# Editing a nanobody against a DUF4258 protein

The target is a DUF4258 domain-containing protein from Alphaproteobacteria.

Target sequence: MLFYSAHADAVIAARKIEKIWVEKTLAAPDWIEPDPADLTVSRAFKQIEDFGNRVLRVAYRPIGADILVITVFFDRGARR

Starting nanobody binder, numbered sequentially: EVQLVESGGGLVQPGGSLRLSCTASGMISNIVAMGWYRQAPGNQRELAATITSSGTAFYADSVKGRFTISRDKNTVYLQMNSLKPEDTAVYYCHLVLLGRRVRLERYWGQGTQVTVSS

Every structure and binding outcome here is a computed prediction, not a measurement.

## CDR3 and CDR1 near target Leu26 to Ile32

Q: Is changing the binder's arginine 106 to glutamine worth pursuing?

A: Yes, it is predicted to bind better, and becomes the baseline. In CDR3, Arg106 hydrogen-bonds to the backbone of target Pro29 and Asp30 and rests on Pro29 and Ile32, but lies near the target's positive Arg80. Glutamine keeps only the Pro29 packing, so relief from charge repulsion may outweigh the lost contacts.

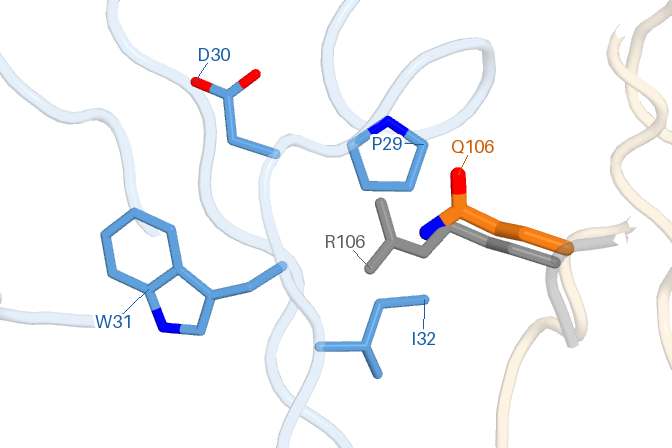
Arginine 106 to glutamine near target Pro29, Asp30 and Ile32, with the old side chain gray, the new one orange and target residues blue. Each close-up shows one of several predicted models, with close polar atoms joined by dashes; only those that persist from model to model count as bonds in the text.

Q: How does valine 32 to threonine affect predicted binding?

A: Negatively. The binder's Val32, in CDR1, grazes target Leu26 and Ile67, while threonine makes no lasting contact. Its hydroxyl probably suits these oily neighbors poorly.

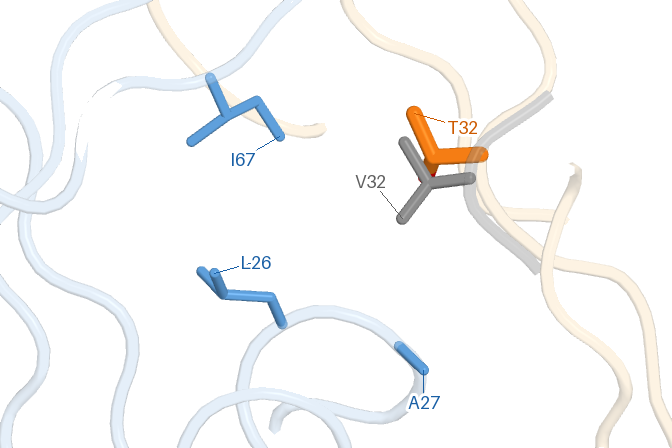
Valine 32 to threonine near target Leu26, Ala27 and Ile67.

Q: Is alanine 33 to proline, with histidine 94 to valine, likely to hurt the interaction?

A: Yes, it likely hurts badly, and no reliable complex emerges. The binder's Ala33 in CDR1 sits against target Ala27, and its His94 in CDR3 brushes Ala27 and Ala28. Proline could distort the backbone, but either edit may be responsible.

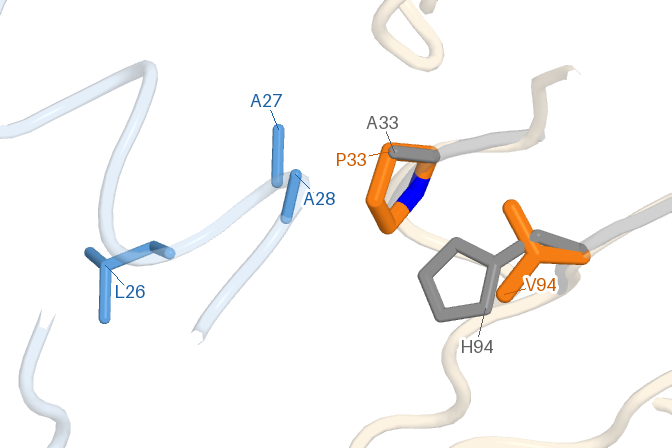
Alanine 33 to proline and histidine 94 to valine, overlaid on the baseline pose near target Leu26, Ala27 and Ala28.

## The patch around target Tyr60

Q: Would phenylalanine 58 to glycine, with leucine 104 to asparagine, bind differently from the baseline?

A: Yes, far more weakly in the prediction, with no convincing pose. The binder's Phe58, in CDR2, covers target Ile20, Glu23 and Lys24. Its Leu104, in CDR3, nestles against target Leu26, Ile32 and Tyr60, with a backbone hydrogen bond to Tyr60. Both edits remove hydrophobic surface, and their effects cannot be separated.

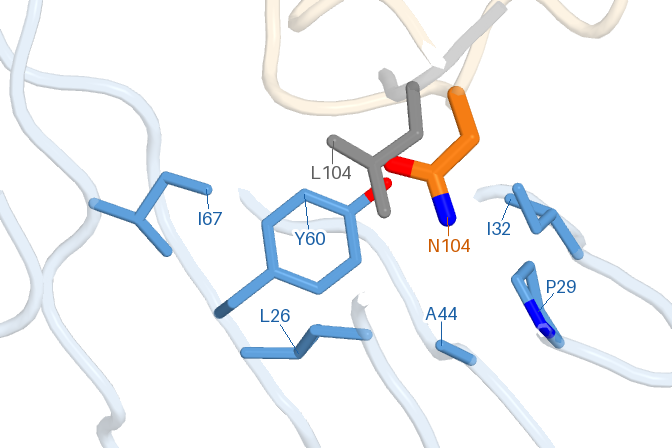
Leucine 104 to asparagine, overlaid on the baseline pose near target Leu26, Ile32 and Tyr60.

Q: Is arginine 103 to tyrosine, with leucine 104 to phenylalanine, deleterious to binding?

A: Yes, severely, as modelled: the binder has no dependable placement. Its Arg103 normally leans on target Ile32, beside Leu104. Phenylalanine keeps position 104 hydrophobic, so shape may matter there too, though the tyrosine could equally be at fault.

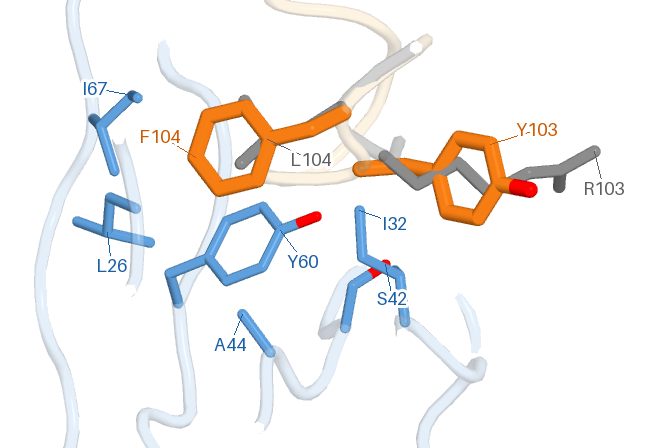
Arginine 103 to tyrosine and leucine 104 to phenylalanine, overlaid on the baseline pose near target Leu26, Ile32 and Tyr60.

## Facing target Ala27 and Ala28

Q: True or false: asparagine 30 to serine, with threonine 50 to isoleucine, would boost affinity.

A: False; predicted affinity drops sharply. In CDR1, serine loosens Asn30's contact with target Ala65. In CDR2, isoleucine presses on target Ala27 and Ala28, which Thr50 only skims. The binder's Gln106 gains a hydrogen bond to the target's Pro29 backbone, but its framework Leu47 leaves Ala28. Crowding is plausible, though neither edit is isolated.

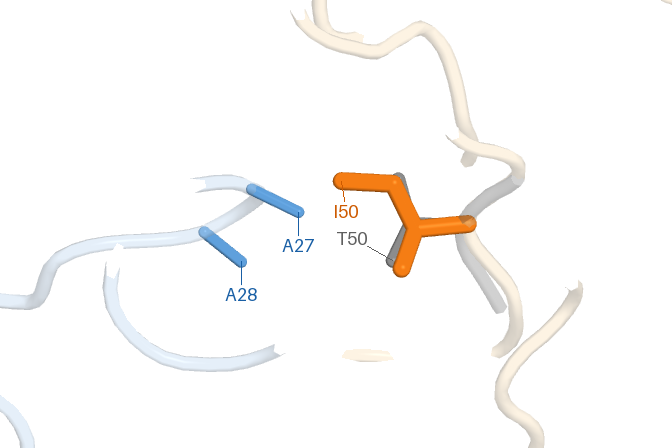
Threonine 50 to isoleucine beside target Ala27 and Ala28.

Q: Is alanine 33 to glycine, with threonine 52 to alanine, worth pursuing?

A: Yes, computed binding improves, and both edits enter the baseline. Glycine eases off target Ala27, which binder position 52 in CDR2 only grazes before and after. The binder's Val32 now packs against target Leu26 and Ile67, and its Thr50 against Ala28. Smaller side chains may let the surfaces settle together, though neither edit can take sole credit.

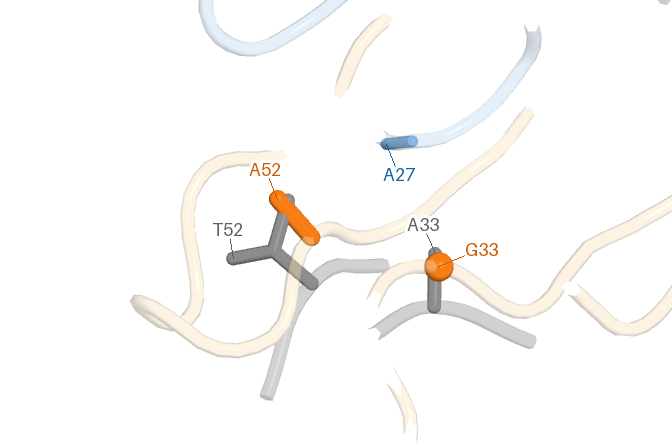
Alanine 33 to glycine and threonine 52 to alanine beside target Ala27.

## Along the target helix, Ile20 to Leu26

Q: What is the expected effect of serine 54 to glutamate on binding?

A: Strongly negative, leaving no credible pose. The binder's Ser54, in CDR2, hydrogen-bonds to target Glu23. Glutamate replaces that donor with a negative charge, which probably repels Glu23.

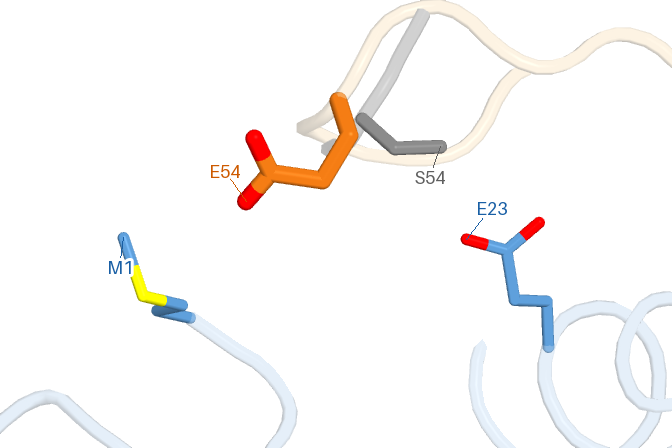
Serine 54 to glutamate, overlaid on the baseline pose near target Met1 and Glu23.

Q: Is phenylalanine 58 to leucine likely to hurt the interaction?

A: Yes, it likely does. Leucine still reaches target Ile20 and Lys24 but loses Glu23. The binder's Tyr37 gains packing and a backbone hydrogen bond at target Ala28, while its Thr50 loses contact there. Phenylalanine's flat ring seems to fit this helix face better.

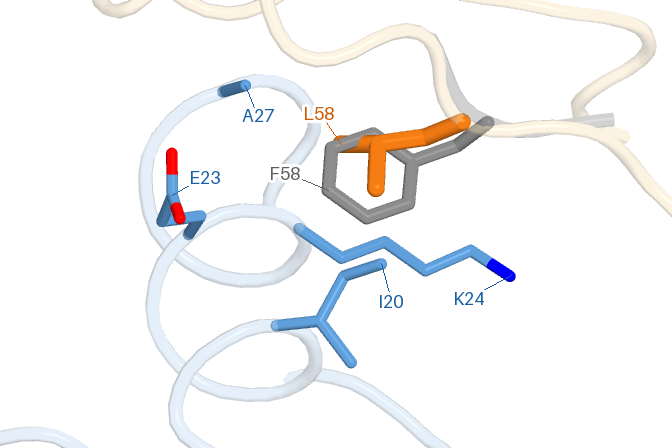
Phenylalanine 58 to leucine against target Ile20, Glu23 and Lys24.

Q: Would valine 32 to tryptophan change how well the binder holds on?

A: Yes, it is predicted to bind much more weakly, in a different pose. Valine's contacts with target Leu26 and Ile67 give way to tryptophan's with Ile32, Glu33, Pro34 and Ser42, plus a hydrogen bond to the Leu39 backbone. The ring is probably too bulky for the original site.

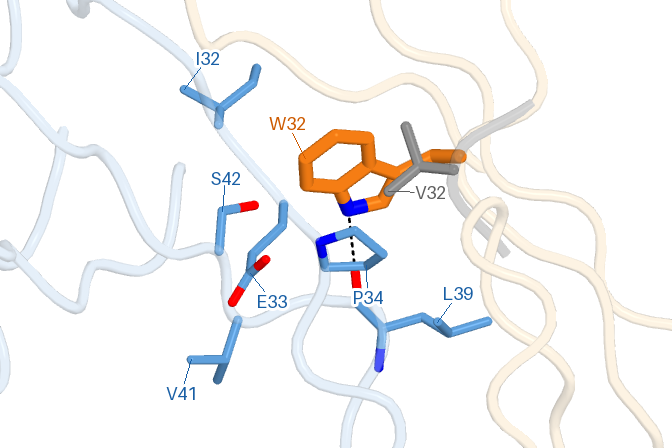
Valine 32 to tryptophan near target Ile32, Pro34, Leu39 and Ser42, with the old binder overlaid on the new pose.

Q: Is phenylalanine 58 to tyrosine deleterious to binding?

A: Yes, highly so in the prediction, which yields no trustworthy complex. Tyrosine adds just a hydroxyl to the ring lying on target Ile20, Glu23 and Lys24. There may be no room or partner for it, but the contacts do not settle why.

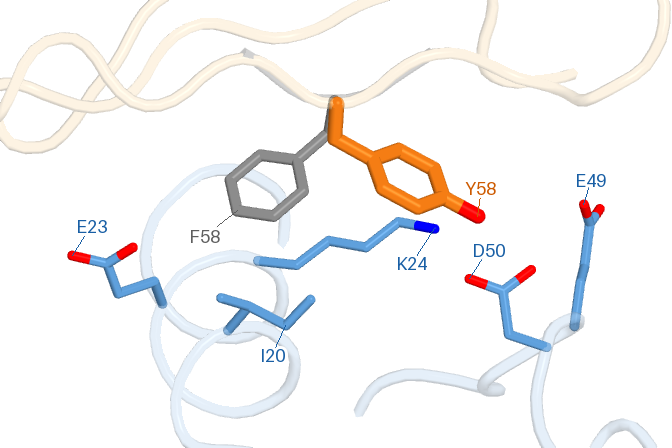
Phenylalanine 58 to tyrosine, overlaid on the baseline pose near target Ile20, Glu23, Lys24 and Asp50.

## CDR3 beside target Ser42 and Pro62

Q: True or false: valine 102 to glycine would boost affinity.

A: True, predicted affinity rises, and this becomes the baseline. Valine rests on target Thr40 and Pro62, whereas glycine merely brushes Tyr60 and Pro62. The binder's Leu98 also lets go of target Pro62 and Ala65. In exchange, its Asn30 hydrogen-bonds to the target's Ala65 backbone, its Arg103 to Ser42, and its Gln106 packs against Ile32. A more flexible loop may allow this reseating.

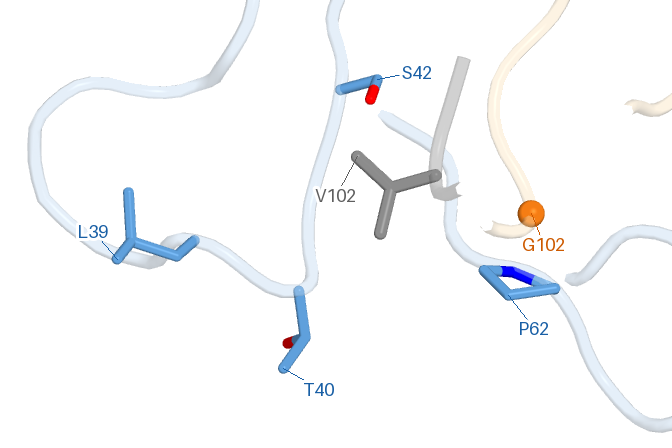
Valine 102 to glycine near target Thr40, Ser42 and Pro62.

Q: Is arginine 103 to isoleucine worth pursuing?

A: No, modelled binding is worse. Arginine hydrogen-bonds to target Ser42 and the Leu39 backbone, while isoleucine only skims Ser42 and Tyr60. The binder's Leu98 regains target Ala65, apparently too little to replace those bonds.

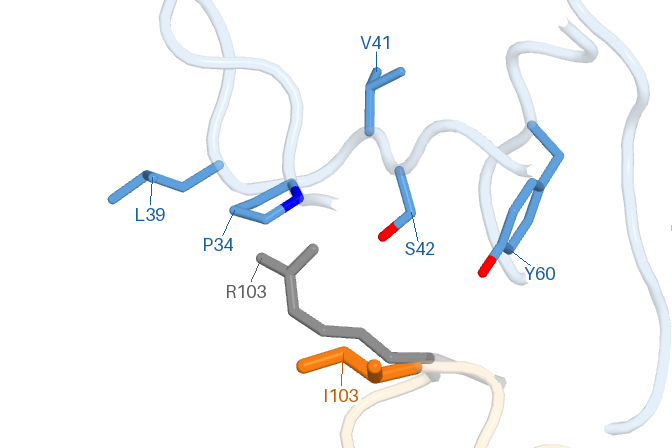
Arginine 103 to isoleucine near target Leu39, Ser42 and Tyr60.

## Around target Glu23, Ala65 and Ala27

Q: What is the predicted effect of serine 54 to threonine on binding?

A: Neutral, so the baseline keeps serine. Threonine preserves the hydrogen bond to target Glu23 and adds packing there, while the binder's Gln106 slips off target Ile32. The shared hydroxyl is probably what matters.

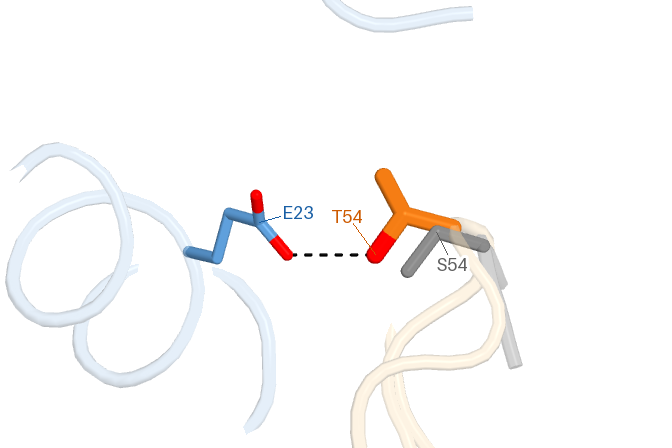
Serine 54 to threonine beside target Glu23.

Q: Is asparagine 30 to arginine likely to hurt the interaction?

A: No, it probably stays about the same, and the baseline keeps asparagine. Both residues lie against target Ala65 and hydrogen-bond to its backbone, so extra length and charge seem to add little.

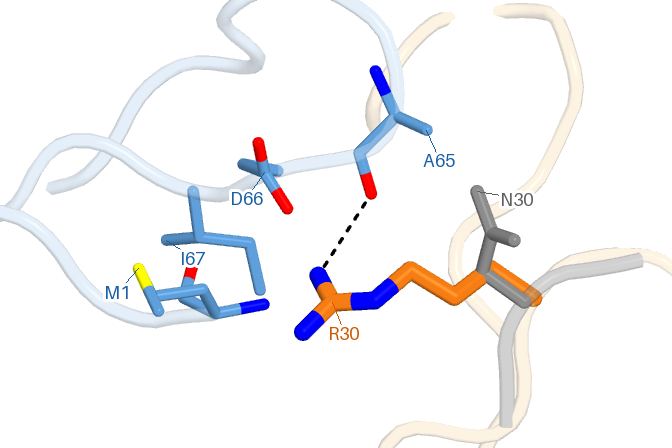
Asparagine 30 to arginine near target Ala65, Asp66 and Ile67.

Q: Would glycine 33 to leucine bind any differently from the baseline?

A: Yes, far more weakly by prediction, with no well-defined complex. Glycine sits just within reach of target Ala27, and leucine probably cannot fit that narrow gap.

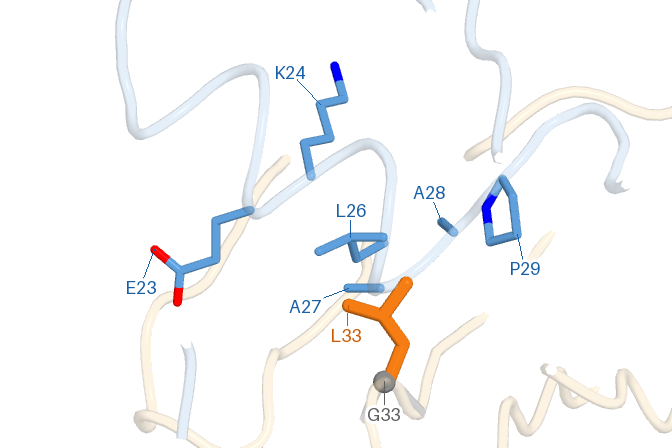
Glycine 33 to leucine, overlaid on the baseline pose near target Leu26, Ala27 and Ala28.

## What this target wants

The best design carries arginine 106 to glutamine, alanine 33 to glycine, threonine 52 to alanine and valine 102 to glycine. It is predicted to bind far better than the starting nanobody, with a confidently modelled interface.

Final sequence: EVQLVESGGGLVQPGGSLRLSCTASGMISNIVGMGWYRQAPGNQRELAATIASSGTAFYADSVKGRFTISRDKNTVYLQMNSLKPEDTAVYYCHLVLLGRRGRLEQYWGQGTQVTVSS

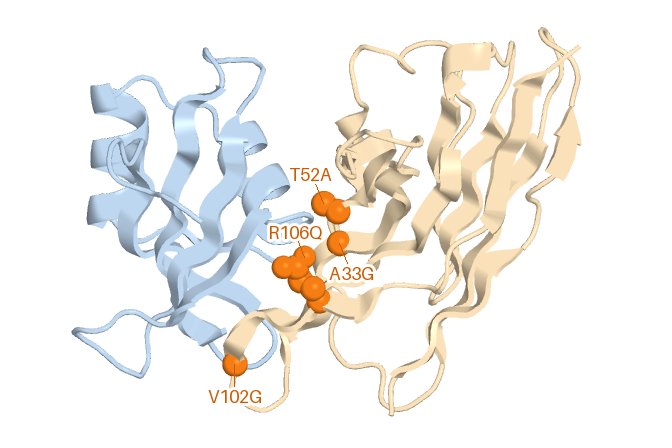
The final complex, with the target pale blue, the binder pale orange and side chains that differ from the start as orange spheres.

The predictions favor well-fitted hydrophobic side chains on the binder: Phe58 over target Ile20, Glu23 and Lys24, and Val32 against target Leu26 and Ile67. The binder's Leu104, on target Leu26, Ile32 and Tyr60, also looks central, although it changes only in paired edits.

They also favor hydrogen-bond donors: serine or threonine at binder position 54 for target Glu23, Arg103 for target Ser42 and the Leu39 backbone, and asparagine or arginine at position 30 for the target's Ala65 backbone. Elsewhere they prefer neutral glutamine at binder position 106, glycine at 102, and the small pairing of Gly33 and Ala52 opposite target Ala27.

They argue against bulk at binder positions 32 and 33, a hydroxyl at 32 or 58, negative charge facing target Glu23, and positive charge near target Arg80.